Designing a minibinder against an anti-sigma factor antagonist

The target was an anti-sigma factor antagonist from unclassified Ignavibacteria: MNFSQEKINGILVEHVHLSRATKDHAEQFKKFLMKDIEENHFDMIVDLSECEFIDSTFISALVTALKAINQKEGSLKIITNHSEVQSVLELTGMVKVFEVHKDVKEAVDSYRP

The starting binder was: QSIEELEKEIKKKMKELKKVMKDYGDDDPEDFIDLFEDLFEEAKKKNDKKELASILKSLQTMIKFFKNN

Folding the sequences together gives this model.
């Protein structure tokens, strides 16, 4: 399966089981996230730690989800530890709007005061 | 480069990004454009020249990103 989810401390963690997070799966991914938002999950972590590459269409799906979550006063955080994905997020300015963490523990811990 | 020049260039690049996204086959660019508009308005409100320059560079990079993929 390309996507799975788990709940950790009340936070929904969306695992992306793709080496290349691209347009081939972007629409399925967007539908998956929007369904979770419709089910009132407004604090989410998207785990891209298995992804070695991301394209513009997959980033667009993330931006759509971010906008929907922000309207609900929630948060969407990203996990990535692959240098190519980190570089794309930095160079495109996406780190200005996405909170990025290296692993699940760090991302979940960021919800604690 | 002055704050006014940066603001003018940012507006121009947001229009260009919208066109490039449509040309690349992404017919729904508004969430990206809204994202940059929000960053732009916040930087303008603060007269933050460094952040305006950073936004312009991000827009230029994003345009290249869509054109190359």
């Amino acid at each position: 399966m390309n996507f799975s989810q788990e709940k950790i401390n009340g936070i929904l963690v969306e695992h992306v089981h793709l080496s290349r997070a691209t347009k081939d799966h972007a629409e399925q991914f967007k539908k998956f996230l929007m369904k979770d938002i419709e089910e009132n999950h407004f604090d989410m972590i998207v785990d891209l730690s298995e992804c070695e590459f991301i394209d513009s269409t997959f980033i667009s799906a993330l931006v759509t989800a971010l906008k929907a979550i922000n309207q609900k006063e929630g948060s969407l955080k990203i996990i990535t530890n692959h240098s190519e994905v980190q570089s794309v997020l930095e160079l495109t300015g996406m780190v200005k709007v996405f909170e990025v963490h290296k692993d699940v523990k760090e991302a979940v811990d960021s919800y604690r005061p | 480069q002055s704050i006014e020049e940066l603001e003018k260039e940012i507006k121009k690049k947001m229009k260009e990004l919208k066109k490039v996204m449509k040309d690349y086959g992404d017919d729904d660019p508004e969430d990206f454009i809204d994202l940059f508009e929000d960053l732009f308005e916040e930087a303008k409100k603060k007269n933050d020249k460094k952040e305006l320059a950073s936004i312009l560079k991000s827009l230029q990079t994003m345009i290249k990103f869509f054109k190359n993929n």

All structures and outcomes here were computed, and none was measured.

Mutant 1. The binder received p.Phe36Ile, and predicted binding declined relative to the starting design, the first incumbent. Phe36, in the binder's second helix, had rested against target Met94, whereas isoleucine made no lasting contact, probably for lack of reach. Binder Thr61 also lost its hydrogen bond to the backbone of target Leu91, and new contacts from binder Tyr24 evidently did not compensate.

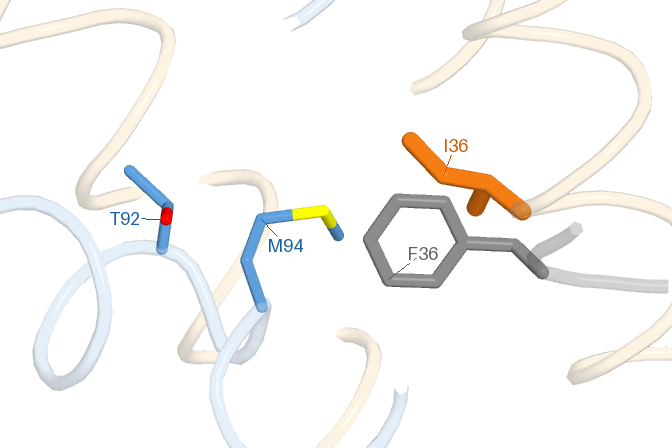
The p.Phe36Ile site, with the old side chain in gray, the new one in orange, and target Thr92 and Met94 in blue. Each close-up shows one of several predicted models, with close polar atoms joined by dashes; the discussion ignores those that don't recur across predictions.

Mutant 2. Under p.Asp31Pro, p.Leu39Val and p.Met62Ala, modelled binding was severely impaired. Binder Asp31 had hydrogen-bonded to target Thr64, while binder Leu39 had covered target Lys96 and Val97, and binder Met62 target Thr92 and Met94. The mutant could not be placed reliably on the target. Proline tends to disrupt helices and smaller side chains bury less surface, so any of the three could have contributed.

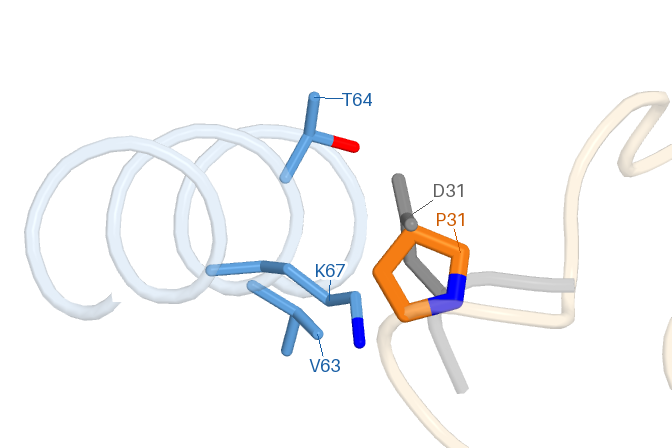
The p.Asp31Pro site beside target Val63, Thr64 and Lys67.

Mutant 3. The p.Phe65Val variant, modelled with the target, seemed a weaker binder. From the binder's third helix, Phe65 had spread across target Asp55, Ser56, Ile59, Val88 and Thr92. Valine only grazed Ser56, which suggested that this position needed a longer side chain to reach the nonpolar part of the patch.

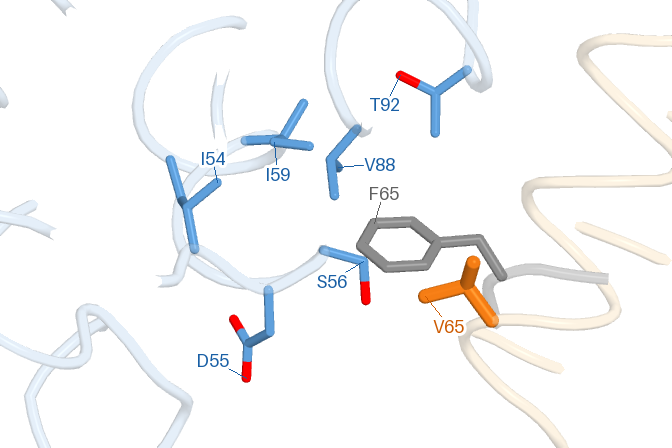
The p.Phe65Val site with target Asp55, Ser56, Ile59, Val88 and Thr92.

Mutant 4. With p.Phe32Trp, p.Leu39Ala and p.Phe65Asn installed, the binder was predicted to be far inferior. Binder Phe32 had sat among target Ile59, Ser60, Val63 and Met94. Tryptophan may have crowded that site, while alanine and asparagine withdrew hydrophobic surface elsewhere. No dependable model of the complex emerged to distinguish these explanations.

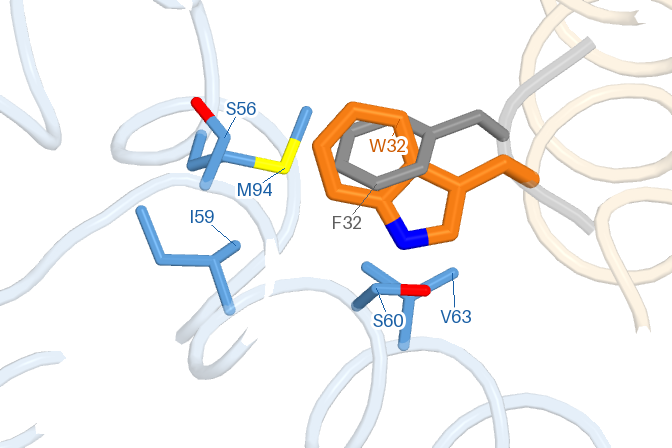
The p.Phe32Trp site among target Ile59, Ser60, Val63 and Met94.

Mutant 5. Per the model, p.Phe65Met probably enhanced recognition of the target, and this mutant became the incumbent. Methionine kept the ring's contacts with target Asp55, Ser56, Val88 and Thr92, though not Ile59. Longer than valine and more flexible than phenylalanine, it may have combined reach with an easier fit. Elsewhere, binder Tyr24 settled against target Lys23 and Thr57, while binder Met62 left target Met94.

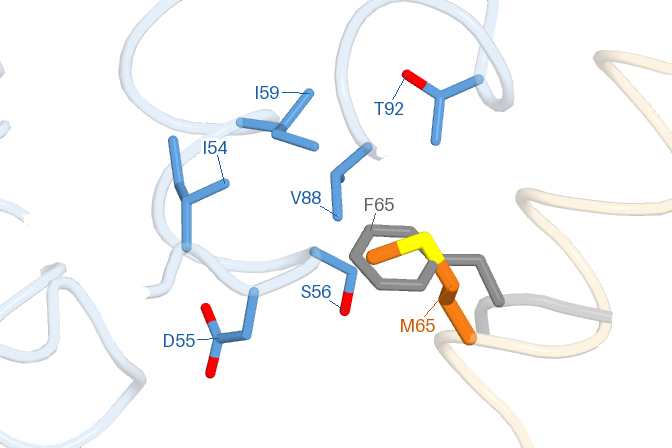
The p.Phe65Met site with target Asp55, Ser56, Ile59, Val88 and Thr92.

Mutant 6. The mutations p.Asp38Gln, p.Thr61Trp and p.Phe66Gln were made together, and predicted binding declined. Binder position 38 had no persistent contact in either form. Binder Trp61 reached target Val88 but lacked threonine's hydrogen bond to the target's Leu91 backbone, and binder Met65 lost Val88, perhaps displaced by the large ring. Binder Gln66 exchanged packing against target Ser56 for a hydrogen bond.

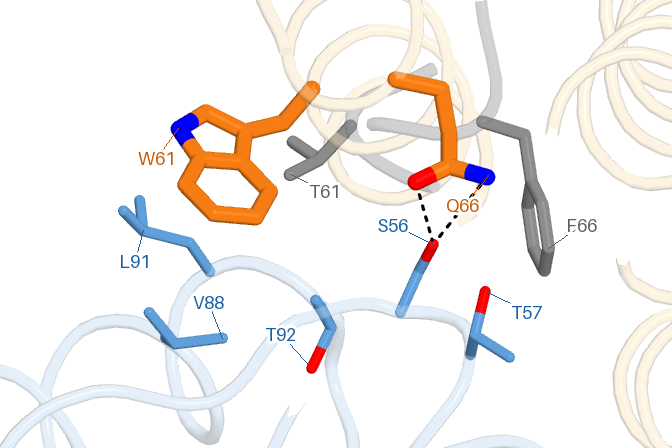
The p.Thr61Trp and p.Phe66Gln sites with target Ser56, Val88, Leu91 and Thr92.

Mutant 7. Under p.Phe36Tyr and p.Phe66Trp, computed binding improved, and both were carried forward. Binder Tyr36 kept an aromatic ring on target Met94 and added a hydrogen bond to the backbone of target Thr92, the kind of bond its hydroxyl makes possible. Binder Trp66 extended from target Ser56 onto Thr57 and Ser60, and binder Ser58 and Asn69 gained hydrogen bonds. Either mutation, or both, could have supplied the benefit.

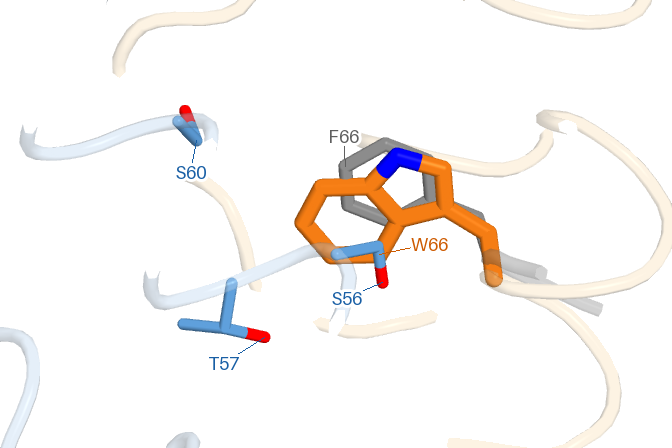
The p.Phe66Trp site beside target Ser56, Thr57 and Ser60.

Mutant 8. The variant carrying p.Leu39Tyr, p.Thr61Met and p.Asn69Lys seemed a much weaker binder when modelled. Binder positions 39 and 61 still met target Lys96 and Leu91, respectively. Binder Lys69 kept a hydrogen bond to target Thr57 but lost the backbone hydrogen bond to target Lys23, against which it now lay. Repulsion between these lysines was plausible, although the modest contact changes did not explain so large a decline.

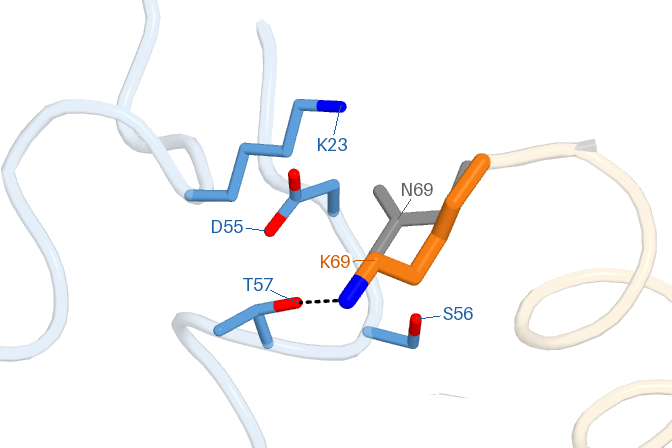
The p.Asn69Lys site with target Lys23, Asp55, Ser56 and Thr57.

Mutant 9. With p.Asp31Tyr, p.Leu35Ile and p.Tyr36Leu in place, the binder was expected to be greatly inferior. Binder Leu36 lost the hydrogen bond to the target's Thr92 backbone and scarcely reached target Met94. Binder Ile35 held target Val97 but released Val63, while binder Tyr31 added contact with target Thr64. Losing the ring and hydroxyl at position 36 was a likely cost, though not one isolated here.

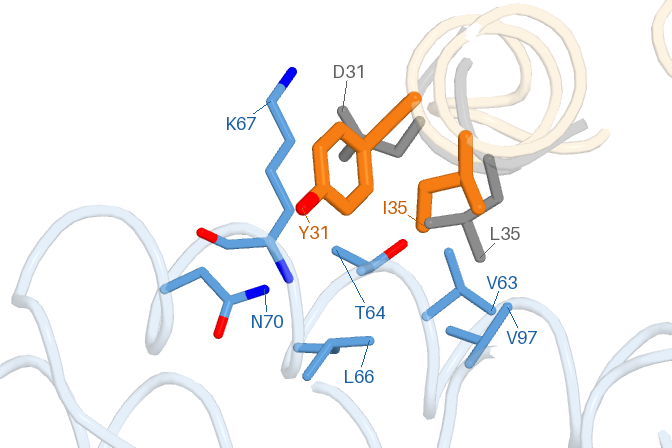
The p.Asp31Tyr and p.Leu35Ile sites with target Val63, Thr64, Lys67 and Val97.

Mutant 10. According to the model, p.Tyr36Phe with p.Leu39Phe probably impaired recognition. Binder Phe36 stayed on target Met94 but could not hydrogen-bond to the target's Thr92 backbone. Binder Phe39 touched target Val97 as well as Lys96. The extra packing may have been worth less than the missing hydroxyl, or a ring at position 39 may itself have fitted poorly.

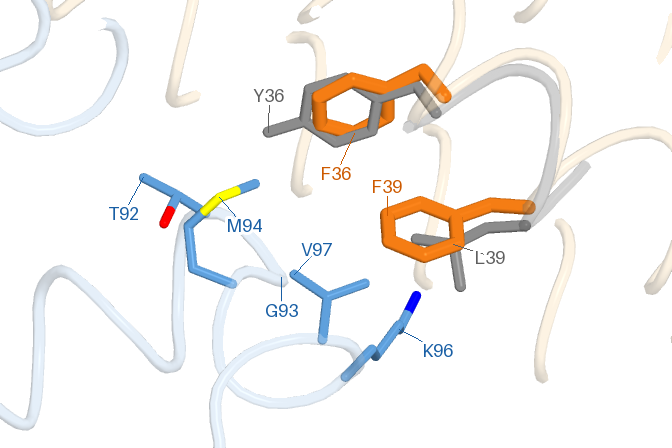
The p.Leu39Phe and p.Tyr36Phe sites with target Thr92, Met94, Lys96 and Val97.

Mutant 11. The binder received p.Phe32Tyr, p.Tyr36Phe and p.Lys57Met, and the computed outcome was a decline in binding. Binder Tyr32 kept target Val63 but traded Ile59 for Met94, bringing a polar group into largely nonpolar surroundings. Binder position 57 only brushed target Leu91, before and after. The bond from binder position 36 to target Thr92 disappeared again, adding to the circumstantial case for Tyr36.

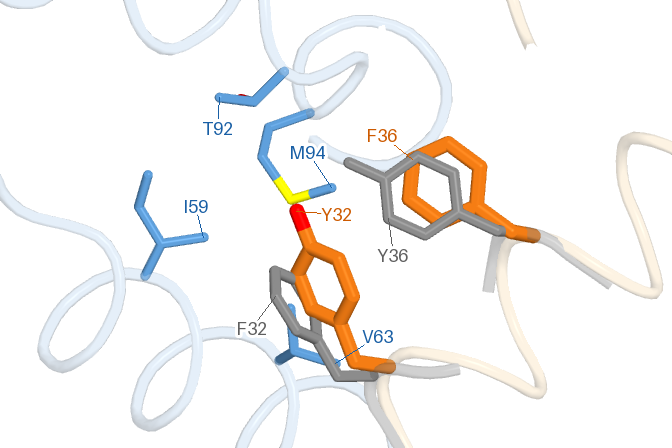
The p.Phe32Tyr and p.Tyr36Phe sites with target Ile59, Val63, Thr92 and Met94.

Mutant 12. Under p.Lys18Arg, p.Leu35Ile and p.Thr61Val, predicted binding improved, and all three entered the incumbent. Position 18, in the binder's first helix, made no stable target contact. Binder Ile35 retained target Val63 and Val97, and binder Val61 retained target Leu91, so the contacts did not explain the gain. Valine may have suited its leucine neighbour better than polar threonine had. Ile35, also present in mutant 9, showed that a mutation from a losing combination could be acceptable in other company.

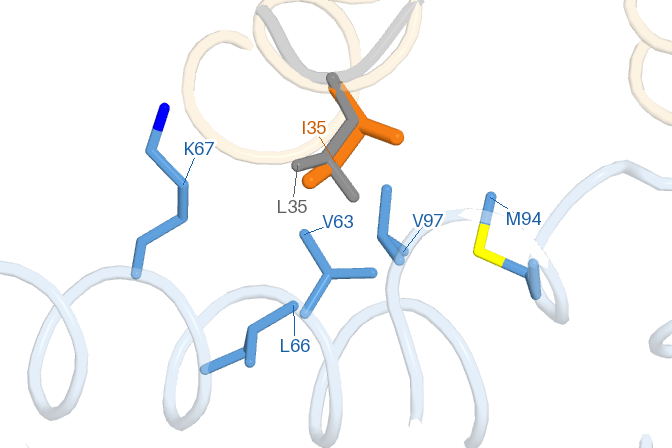
The p.Leu35Ile site among target Val63, Leu66, Met94 and Val97.

Mutant 13. Modelled in the complex, the variant with p.Asp31Ser, p.Met65Trp and p.Trp66Leu appeared to bind more weakly. Binder Ser31 shifted from target Lys67 to Ser60 and Val63. Binder Trp65 added target Ile59 and Thr92, whereas binder Leu66 kept only a glancing contact with target Ser56. Hydrogen bonds were lost from binder Ser58 to the target's Leu91 and Gly93 backbone, and from binder Asn69 to target Thr57. Bulk at position 65 may have disturbed these neighbours.

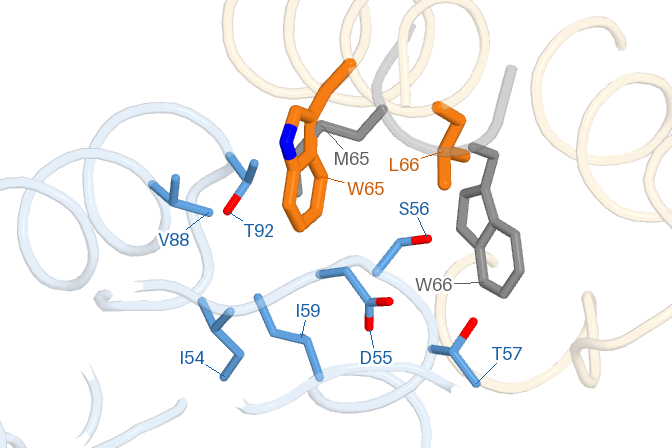
The p.Met65Trp and p.Trp66Leu sites with target Ser56, Thr57, Ile59, Val88 and Thr92.

Mutant 14. With p.Ser58Asp installed, the binder was predicted to be about equivalent, and the incumbent stayed. Binder Ser58 had hydrogen-bonded to the backbone of target Leu91 and Gly93. Aspartate gave up those bonds but lay against target Thr92 and Gly93 and formed a salt bridge with target Lys96. One kind of polar interaction apparently made up for the other.

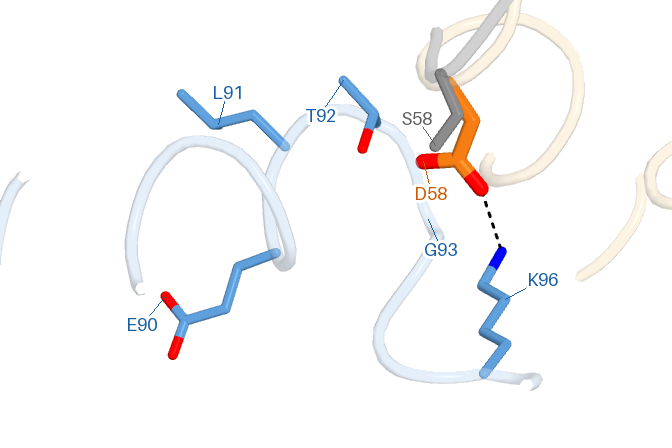
The p.Ser58Asp site with target Leu91, Thr92, Gly93 and Lys96.

Mutant 15. Per the model, p.Asp34Leu, p.Leu39Thr and p.Ser54Ala together probably weakened recognition. Binder Leu34 could not replace aspartate's salt bridge with target Lys67. Target Lys96 lost both the packing of binder Leu39 and the hydrogen bond from binder Ser54, and neither replacement engaged the target consistently. Partners for these target lysines therefore seemed to matter, at least collectively.

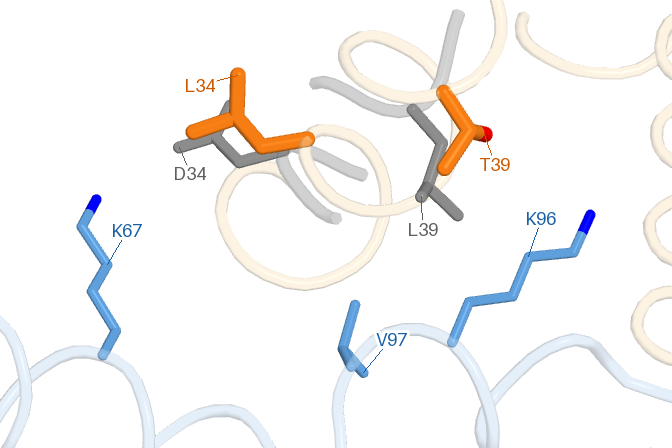
The p.Leu39Thr and p.Asp34Leu sites with target Lys67, Lys96 and Val97.

Mutant 16. The mutations p.Met14Leu, p.Phe32Met and p.Trp66Val were introduced, and predicted binding improved, so all three were kept. Binder position 14 had no regular target contact, and binder Met32 preserved the packing against target Ile59, Ser60 and Val63. Binder Val66 surrendered most of tryptophan's contact, yet binder Asp31 gained a hydrogen bond to target Thr64 and binder Leu39 reached target Val97. Flexible methionine may have let the second helix seat better, but its effect was not separated from the others.

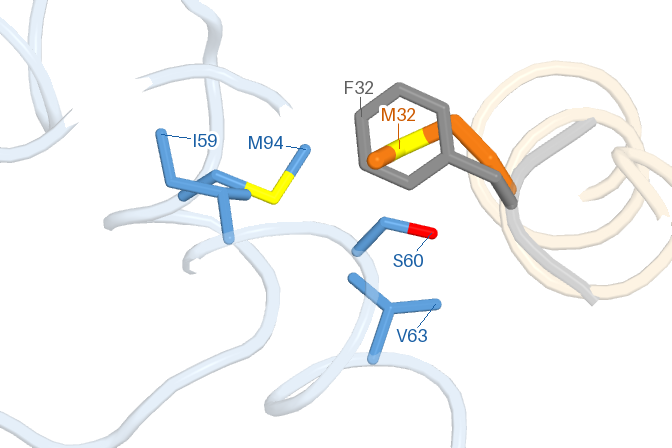
The p.Phe32Met site among target Ile59, Ser60, Val63 and Met94.

Mutant 17. Under p.Ser58Val, p.Met65Phe and p.Asn69Ile, modelled binding was impaired. Binder Val58 touched target Thr92, Gly93 and Lys96 but lacked serine's bonds to the target backbone. Binder Ile69 lost asparagine's hydrogen bonds to target Lys23, Ser56 and Thr57. Binder Phe65 added target Ile59 and Thr92, although mutant 5 had already favored methionine there. Broader hydrophobic contact seemed a poor exchange for well-placed hydrogen bonds.

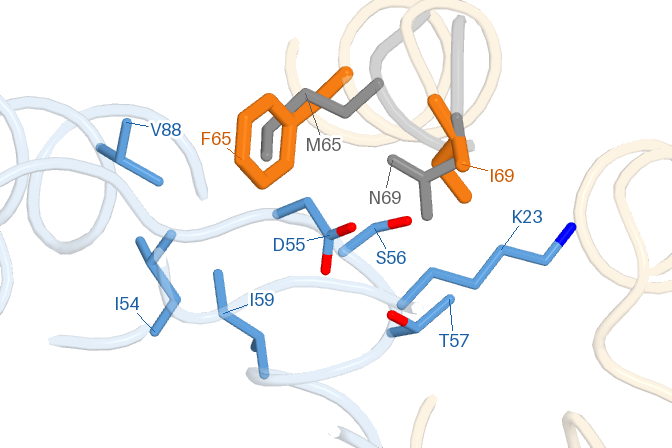
The p.Met65Phe and p.Asn69Ile sites with target Lys23, Asp55, Ser56, Thr57, Ile59 and Val88.

Mutant 18. The p.Glu4Ala variant, modelled with the target, seemed essentially no different as a binder and was not adopted. Neither glutamate nor alanine at this position in the binder's first helix held any contact with the target, consistent with the neutral result.

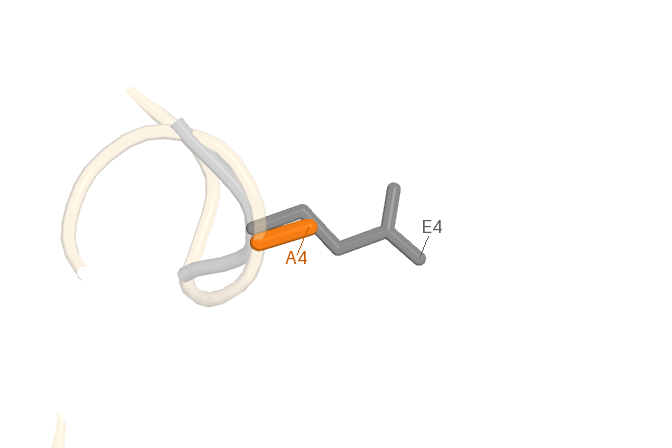
The p.Glu4Ala site, with no target residue near enough to be drawn.

The best design overall was mutant 16, which had a confidently modelled interface and was predicted to bind far better than the starting design. Relative to the start, it carried p.Met14Leu, p.Lys18Arg, p.Phe32Met, p.Leu35Ile, p.Phe36Tyr, p.Thr61Val, p.Phe65Met and p.Phe66Val.

Its sequence was: QSIEELEKEIKKKLKELRKVMKDYGDDDPEDMIDIYEDLFEEAKKKNDKKELASILKSLQVMIKMVKNN

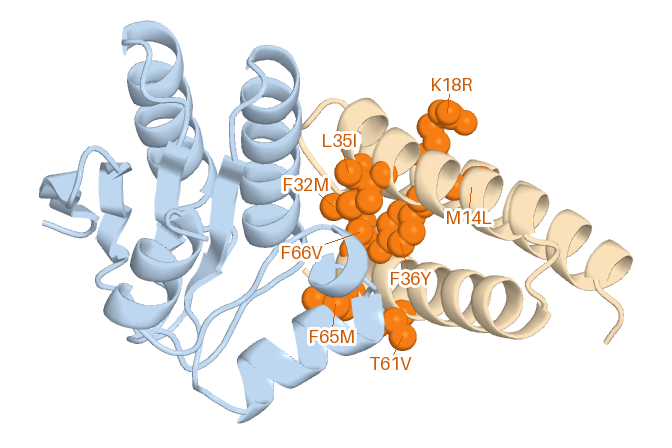
The whole final complex, with the target in pale blue, the binder in pale orange and the side chains that differ from the start as orange spheres.

The predictions favored a hydrophobic face of medium-sized side chains on the binder's second and third helices. Binder Met32, Ile35 and Leu39 covered target Ile59, Val63 and Val97, while binder Val61, Met62 and Met65 met target Leu91, Thr92 and Val88. Single mutations gave the clearest evidence: position 65 preferred long, flexible methionine to phenylalanine, and phenylalanine to valine, while position 36 preferred an aromatic ring to isoleucine. Combined mutations pointed further to tyrosine at 36, where it could both cover target Met94 and bond to the target's Thr92 backbone.

Around that face, the predictions favored polar partners: binder Asp31 and Asp34 for target Thr64 and Lys67, binder Glu51 and Ser54 for target Lys96, and binder Asn69 for target Lys23, Ser56 and Thr57. Binder position 58 accepted serine or aspartate, and position 66 did not require a large ring. The binder changes to avoid, with the caution that they were seen only in combinations, were proline within the second helix, replacement of Leu39, large residues at 61, tryptophan at 65, lysine at 69, and nonpolar replacements for the polar residues at 34, 54, 58 and 69.